# A minibinder against a bacterial MaoC-like domain-containing protein

Target, a bacterial MaoC-like domain-containing protein: MLTVDMADLPALVGRDLGYSDWVVIAQDRINGFADATGDHQWIHVDVPRATAALGGTIAHGFLTLSLLAVFSDQTLVVRDAGKGVNYGFNKIRFLAPVPAGSRLRSRQTVDSVEEKGGGWVLTRTVTIEIEGQEKPALLAEWLTAVYP

Starting binder: MTVYEQVKKLIDEMLEKGKVDEELAERLLEVVKAAGFKGAFSLFNVLASNDDPVIYDIADYMAKRLPKKLKNVLIFYSQYSGAEELAKRFESN

Co-folded model of the target and the binder:
């Protein structure tokens, strides 16, 4: 985990922030995400049917994406930020299904840091790995903003 | 070795040879069938991680010989991940 002040953010351009910790994507987390979003498709929540057809359920692609905040807190902390904003994405690719019980972690690289409106906008390339698999679950170009 | 590592090793050997080797492909088939859905997921993951056109010959070999249940889940994984050519190979055999 890297800890910096906002003034140091421009120096991070090109930096590999490394790996987050592993997060287990257990069925109860998938069910909770289904409840929060209303997405109760059988591939995510119908354990008997998904087990018979697929060998188990799979996580929602958006659940995998939603973990970026947790992964970011484990890789980069901006010590003097007053607030952070999830600004958007240039690109998102859902590359592989995430079976229930999988462990995921991120790797992040800082692409750019730009001053904007009294704060900073970071652009990061993020991959989310599935433990024991070579193909990542997700690739994203993620934009966040931090303000005093 | 994990199922993933066994699958990866056999596929990497065929990629190095530049062709489907029947002995290696039969060993791959045995590993995947024995591991069931976990084998199918590993097979998809290794094939989809590679740009070598031999992966499609391997997919054709496996599609013709895998139980329908495992072939169906490979189609699903391939479609879900945007691996359109792999999906076509599993569907067509």
């Amino acid at each position: 985990m890297l800890t910096v002040d906002m003034a140091d953010l421009p120096a991070l351009v090109g930096r590999d922030l490394g790996y987050s910790d592993w997060v287990v994507i257990a069925q109860d987390r998938i069910n909770g995400f289904a409840d929060a979003t209303g997405d109760h498709q059988w591939i995510h929540v119908d354990v008997p049917r998904a087990t018979a057809a697929l060998g188990g359920t799979i996580a929602h692609g958006f659940l995998t994406l939603s973990l970026l905040a947790v992964f970011s807190d484990q890789t980069l902390v901006v010590r003097d930020a007053g607030k952070g904003v999830n600004y958007g994405f240039n690109k998102i690719r859902f590359l592989a299904p995430v079976p229930a019980g999988s462990r995921l972690r991120s790797r992040q690289t800082v692409d750019s840091v730009e001053e904007k409106g009294g704060g900073w906008v970071l652009t990061r390339t993020v991959t989310i790995e599935i433990e024991g698999q070579e193909k990542p679950a997700l690739l994203a170009e993620w934009l966040t903003a931090v303000y005093p | 070795m994990t199922v993933y590592e066994q699958v990866k090793k056999l596929i990497d050997e065929m990629l190095e040879k530049g062709k489907v080797d029947e002995e290696l492909a039969e060993r791959l088939l045995e590993v995947v069938k024995a591991a069931g859905f976990k084998g199918a997921f590993s097979l998809f993951n290794v094939l989809a991680s590679n740009d070598d056109p031999v992966i499609y010959d391997i997919a054709d070999y496996m599609a013709k010989r895998l139980p329908k249940k495992l072939k169906n889940v490979l189609i699903f994984y391939s479609q879900y991940s945007g691996a359109e050519e792999l999906a076509k190979r599993f569907e067509s055999n």

All structures and binding outcomes described here were computed, not measured.

## Aromatic contacts and their polar neighbours

The predicted consequence of p.Phe37Asp/p.Tyr80His was greatly weakened binding relative to the starting binder, the first template. Binder Phe37, on helix 3, had rested against target Ala53, Leu54 and Gly55, and binder Tyr80, on helix 5, against target Ile58 and Pro97. The variant could not be placed reliably. Polar replacements probably suited these nonpolar surfaces poorly.

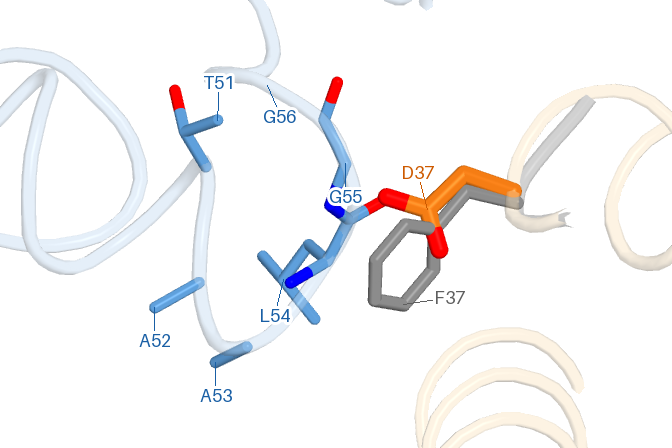
p.Phe37Asp, laid onto the template's pose near target Ala53, Leu54 and Gly55, with the old side chain gray, the new one orange and target residues blue. These views use one predicted model apiece and draw its polar contacts as dashes; the text goes by what most predictions agree on, which may be fewer bonds.

The modelled interaction between the target and the p.Phe76Leu/p.Tyr77Phe variant suffered badly, leaving no trustworthy pose. On binder helix 5, Phe76 had touched target Ile43, Leu54 and Ile58, while its neighbour Tyr77 had met target Pro97 and hydrogen-bonded to the backbone of target Leu54. Both substitutions looked conservative, but one removed a ring and the other a bonding hydroxyl.

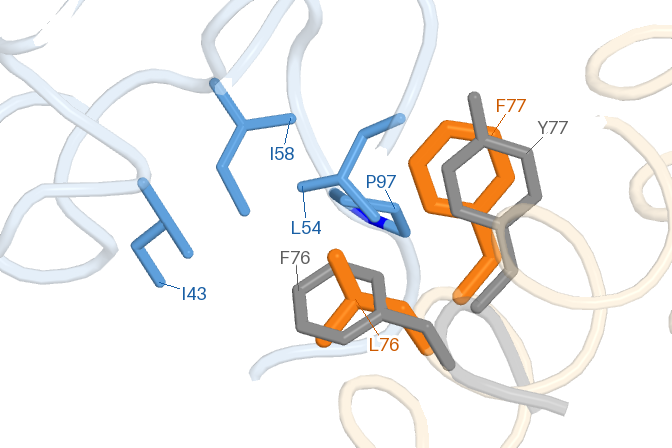
p.Phe76Leu/p.Tyr77Phe with target Ile43, Leu54, Ile58 and Pro97.

When the binder took on p.Asn45Tyr/p.Ser81Tyr, its predicted engagement was severely impaired. Binder Asn45, on helix 3, had hydrogen-bonded to target Gln133 and the backbone of Glu134 and Lys135. Binder Ser81, on helix 5, had bonded to the backbone of target Leu95. Bulky rings may not have fitted so near the target's main chain, though no dependable structure emerged to check this.

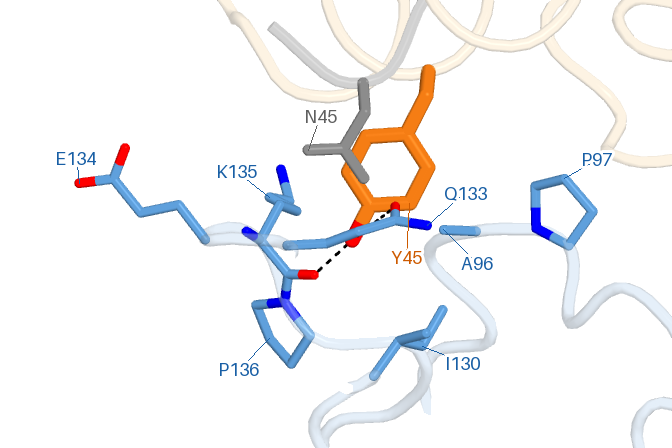
p.Asn45Tyr with target Gln133, Glu134 and Lys135.

After p.Lys8His/p.Phe76Trp, the binder was predicted to hold the target more loosely than the template did. Binder Lys8, on helix 1, had formed a salt bridge with target Glu134, which the shorter, mostly neutral histidine was unlikely to keep. Tryptophan may also have crowded target Ile43, Leu54 and Ile58, but the variant's placement was uncertain.

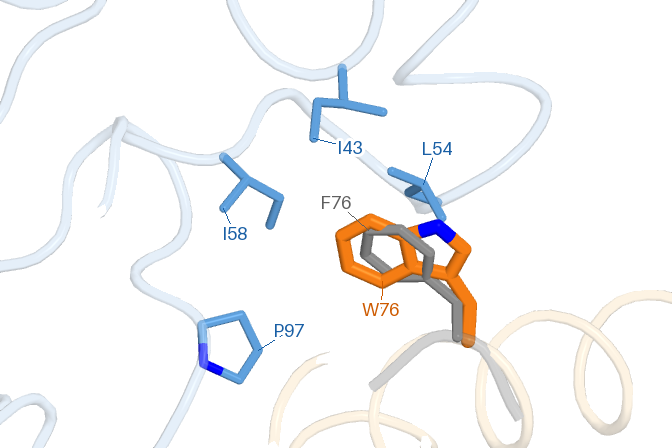
p.Phe76Trp with target Ile43, Leu54 and Ile58.

## Along the target's Gly132–Pro136 loop

The p.Ala48Gly variant was computed to bind more weakly than the template. Binder Ala48, on helix 3, had touched target Lys135 and hydrogen-bonded to it through its own backbone. No reliable pose resulted, but losing the methyl group plausibly reduced packing and loosened the helix.

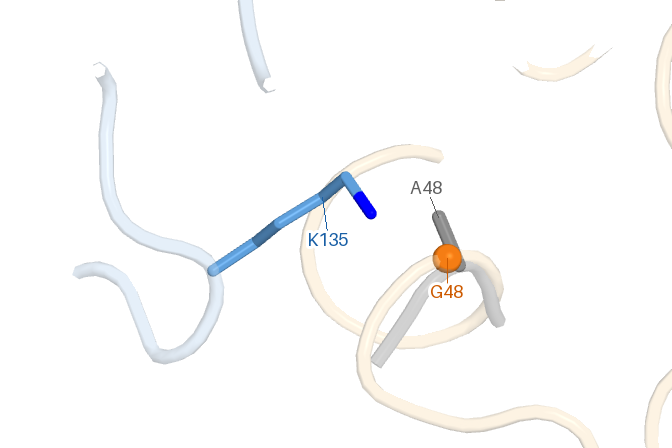
p.Ala48Gly with target Lys135.

The predicted consequence of p.Ser49Trp was strengthened binding, and this variant became the template. Ser49, in a binder loop, had hydrogen-bonded to the backbone of target Lys135, whereas tryptophan spread across target Glu134, Lys135 and Pro136. That broad contact apparently outweighed the loss of hydrogen bonds, including those from binder Tyr4 to the target's Glu134 side chain and from binder Asn45 to the target backbone.

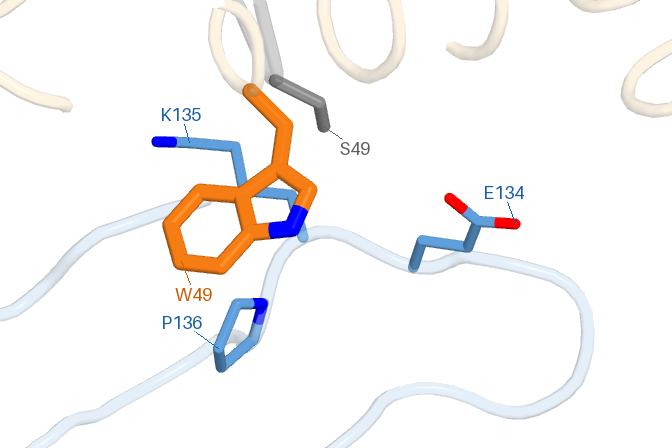
p.Ser49Trp with target Glu134, Lys135 and Pro136.

The computed interaction between the target and the p.Lys8Ala/p.Phe37Leu variant suffered heavily. Binder Lys8 had leaned on target Glu134, and binder Phe37 had covered target Ala53 to Gly55. The smaller side chains presumably reached less of these surfaces, although the complex could not be modelled with confidence.

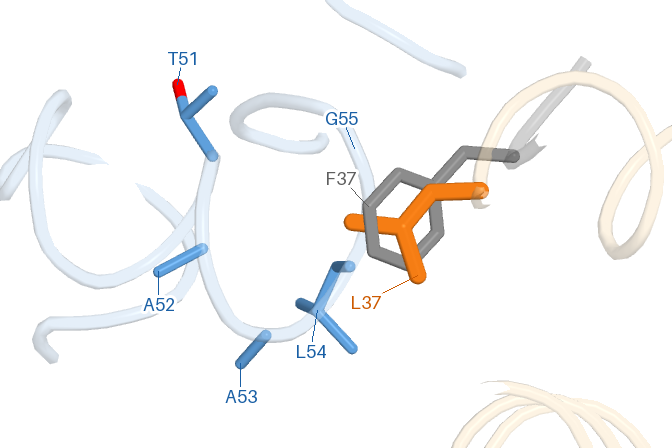
p.Phe37Leu with target Ala53, Leu54 and Gly55.

With p.Asn45Ser/p.Tyr77Phe, the binder's expected engagement was impaired. Binder Ser45 still hydrogen-bonded to target Gln133. Binder Phe77 still touched target Pro97 but, lacking a hydroxyl, lost the bond to the backbone of target Leu54. That loss was a plausible cause, though it was not tested alone.

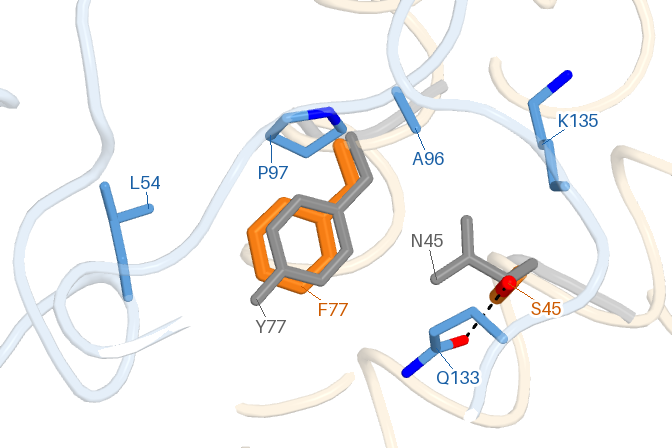
p.Asn45Ser/p.Tyr77Phe with target Leu54, Pro97 and Gln133.

After p.Tyr4His/p.Ala48Gln, the modelled hold on the target was far looser than the template's. On binder helix 1, His4 hydrogen-bonded to target Gln133, whereas tyrosine had reached target Gly132 and the Glu134 backbone. Binder Gln48 gave up alanine's contact with target Lys135 and only grazed Leu95, and binder Asn45 lost its bond to target Gln133. Glutamine may have been too long for this position.

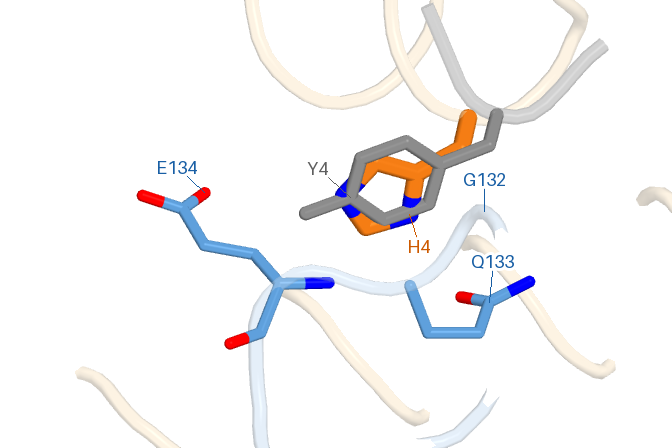
p.Tyr4His with target Gly132, Gln133 and Glu134.

The p.Tyr4Asn/p.Asn45Ser variant was predicted to bind more strongly than the template and replaced it, keeping Trp49. Binder Asn4 exchanged tyrosine's bond to the target's Glu134 backbone for hydrogen bonds to Gln133 and the Gly132 backbone. Binder Ser45 now bonded to the backbone of target Glu134 and Lys135, and binder Phe44 gained contact with target Pro97. Ser45 had also appeared in a weaker variant, so any benefit from it may have depended on the accompanying substitution.

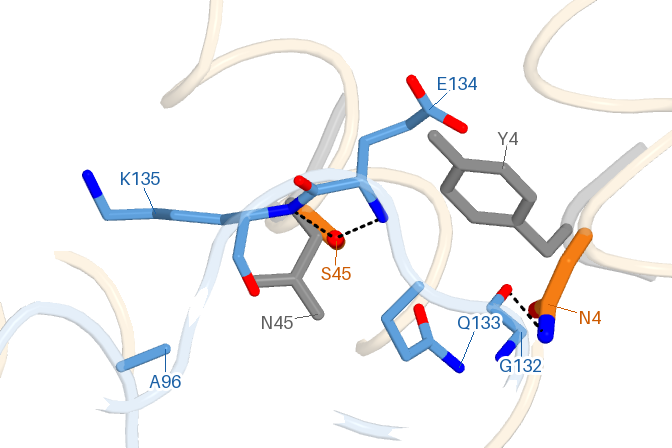
p.Tyr4Asn/p.Asn45Ser with target Gly132 to Lys135.

The predicted consequence of p.Phe41Tyr/p.Ala83Glu was greatly strengthened binding, and both substitutions joined the template. Binder Tyr41, on helix 3, kept the ring's contacts with target Pro97, Pro99 and Gln133 and added a hydrogen bond to the Pro97 backbone. In a binder loop where Ala83 had made no lasting contact, glutamate formed a salt bridge with target Lys135. Each added a polar interaction without sacrificing packing, but their contributions could not be separated.

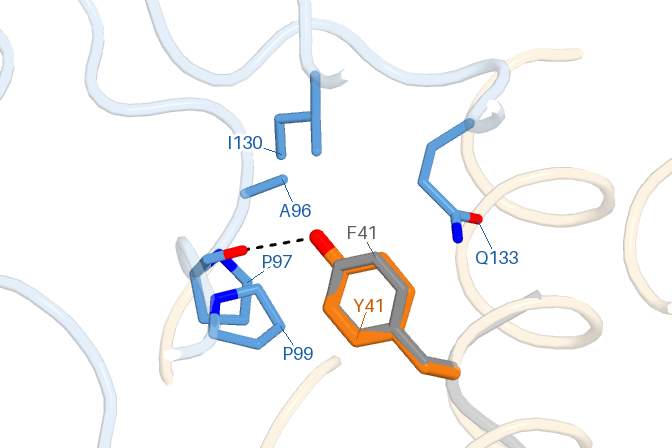
p.Phe41Tyr with target Pro97, Pro99 and Gln133.

## Around target Leu54 and Ile58

The modelled interaction between the target and the p.Lys8Val/p.Tyr80Ile variant suffered. Binder Val8 still touched target Glu134, though without lysine's complementary charge. Binder Ile80 retained contact with target Pro97 but not Ile43 or Ile58, suggesting that it could not span the surface tyrosine had covered.

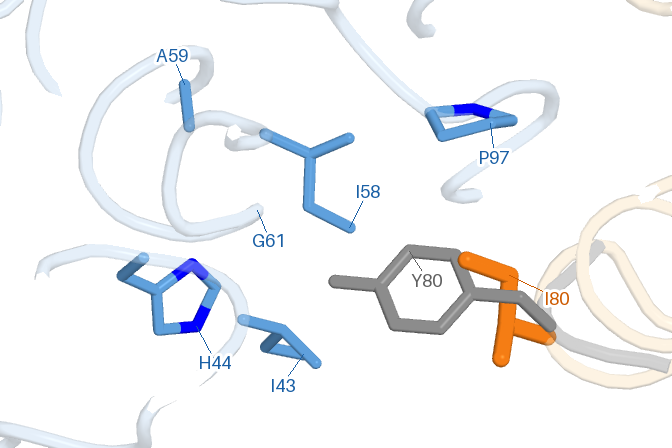
p.Tyr80Ile with target Ile43, Ile58 and Pro97.

When the binder took on p.Val73Tyr, its predicted engagement was sharply impaired. Either side chain at this helix 5 position touched target Leu54. With tyrosine, however, binder Phe37, Tyr41 and Phe76 lost packing against target Ala53, Pro97 and Ile58, respectively. Despite some new contacts elsewhere, the larger ring seemed to disturb the surrounding fit.

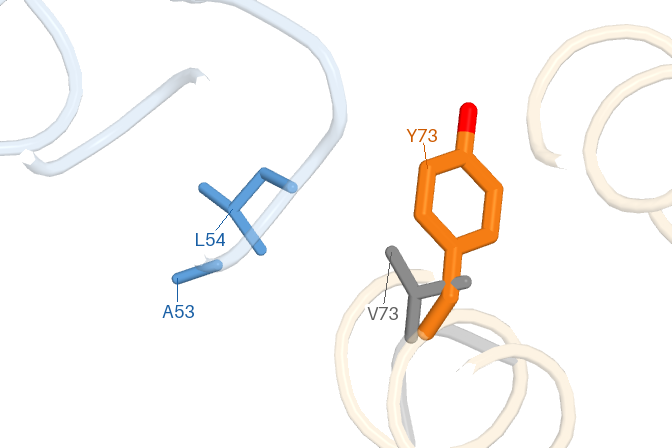
p.Val73Tyr with target Ala53 and Leu54.

After p.Phe37Leu alone, the binder was expected to hold the target far more loosely than the template did. Leucine reached target Gly55 but no longer Ala53 or Leu54, and binder Asn4 and Tyr41 lost their hydrogen bonds to the target backbone. Hydrophobicity was apparently insufficient here without the breadth of a ring.

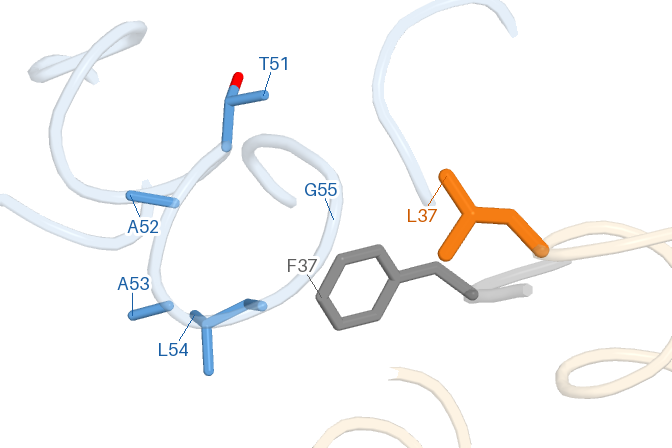
p.Phe37Leu with target Thr51 to Gly55.

## Between target Leu95 and Lys135

The p.Phe44Gln variant was computed to bind far more weakly than the template. Binder Phe44, on helix 3, had lain against target Ala96, Pro97 and Lys135, whereas glutamine found no stable partner. Binder Ser45, Val46 and Trp49 also lost contacts, suggesting that the ring had supported its neighbours while bridging the target's loops.

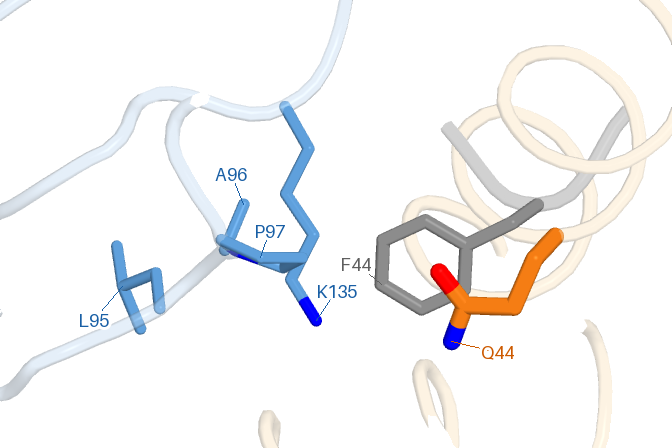
p.Phe44Gln with target Ala96, Pro97 and Lys135.

The predicted consequence of p.Phe37Ser/p.Trp49Lys was much weaker binding. Binder Ser37 only brushed target Leu54 and Gly55. Binder Lys49 touched just target Glu134, where tryptophan had also covered Leu95, Lys135 and Pro136. A positive charge near glutamate apparently could not compensate for the missing aromatic surfaces.

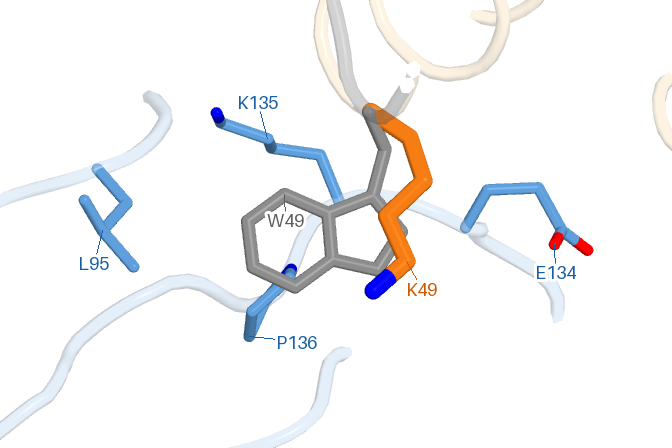
p.Trp49Lys with target Leu95, Glu134, Lys135 and Pro136.

The modelled interaction between the target and the p.Phe44Val/p.Ser81Asp variant suffered greatly. Binder Asp81 formed a salt bridge with target Arg93 and touched Leu95, but lost serine's hydrogen bond to that residue's backbone. Binder Val44, like glutamine before it, made no persistent contact, so loss of the ring probably contributed.

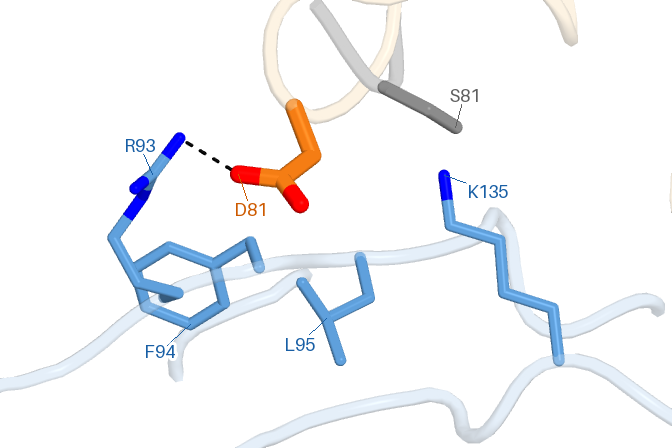
p.Ser81Asp near target Arg93 and Leu95, with the old binder laid onto the new pose.

## The interface as a whole

The best design carried p.Tyr4Asn/p.Phe41Tyr/p.Asn45Ser/p.Ser49Trp/p.Ala83Glu. It was predicted to bind far more strongly than the starting binder, with a confidently modelled interface.

Final binder: MTVNEQVKKLIDEMLEKGKVDEELAERLLEVVKAAGFKGAYSLFSVLAWNDDPVIYDIADYMAKRLPKKLKNVLIFYSQYSGEEELAKRFESN

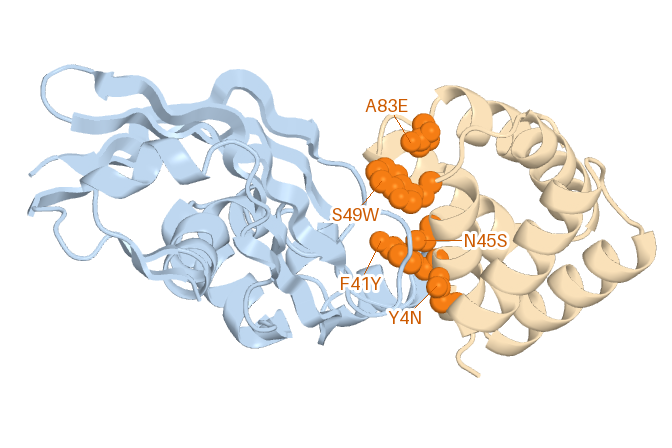
The final complex, with the target pale blue, the binder pale orange and side chains that differ from the start as orange spheres.

The predictions favored a binder that laid aromatic rings over the target's nonpolar surfaces. Binder Phe37, Phe76 and Tyr80 covered the region around target Leu54 and Ile58, while binder Phe44 and Trp49 bridged the target loops bearing Pro97 and Lys135. Single substitutions supported the rings at 37, 44 and 49 most directly.

The favored polar contacts, judged only from paired substitutions, went largely to the target's backbone. They came from short side chains at binder positions 4, 45 and 81 and tyrosines at 41 and 77, alongside an acidic residue at 83 facing target Lys135. The predictions also favored keeping alanine at binder position 48 and a compact valine at 73. They argued against trimming the rings or replacing them with polar groups, putting glycine at 48, and adding bulk at 73.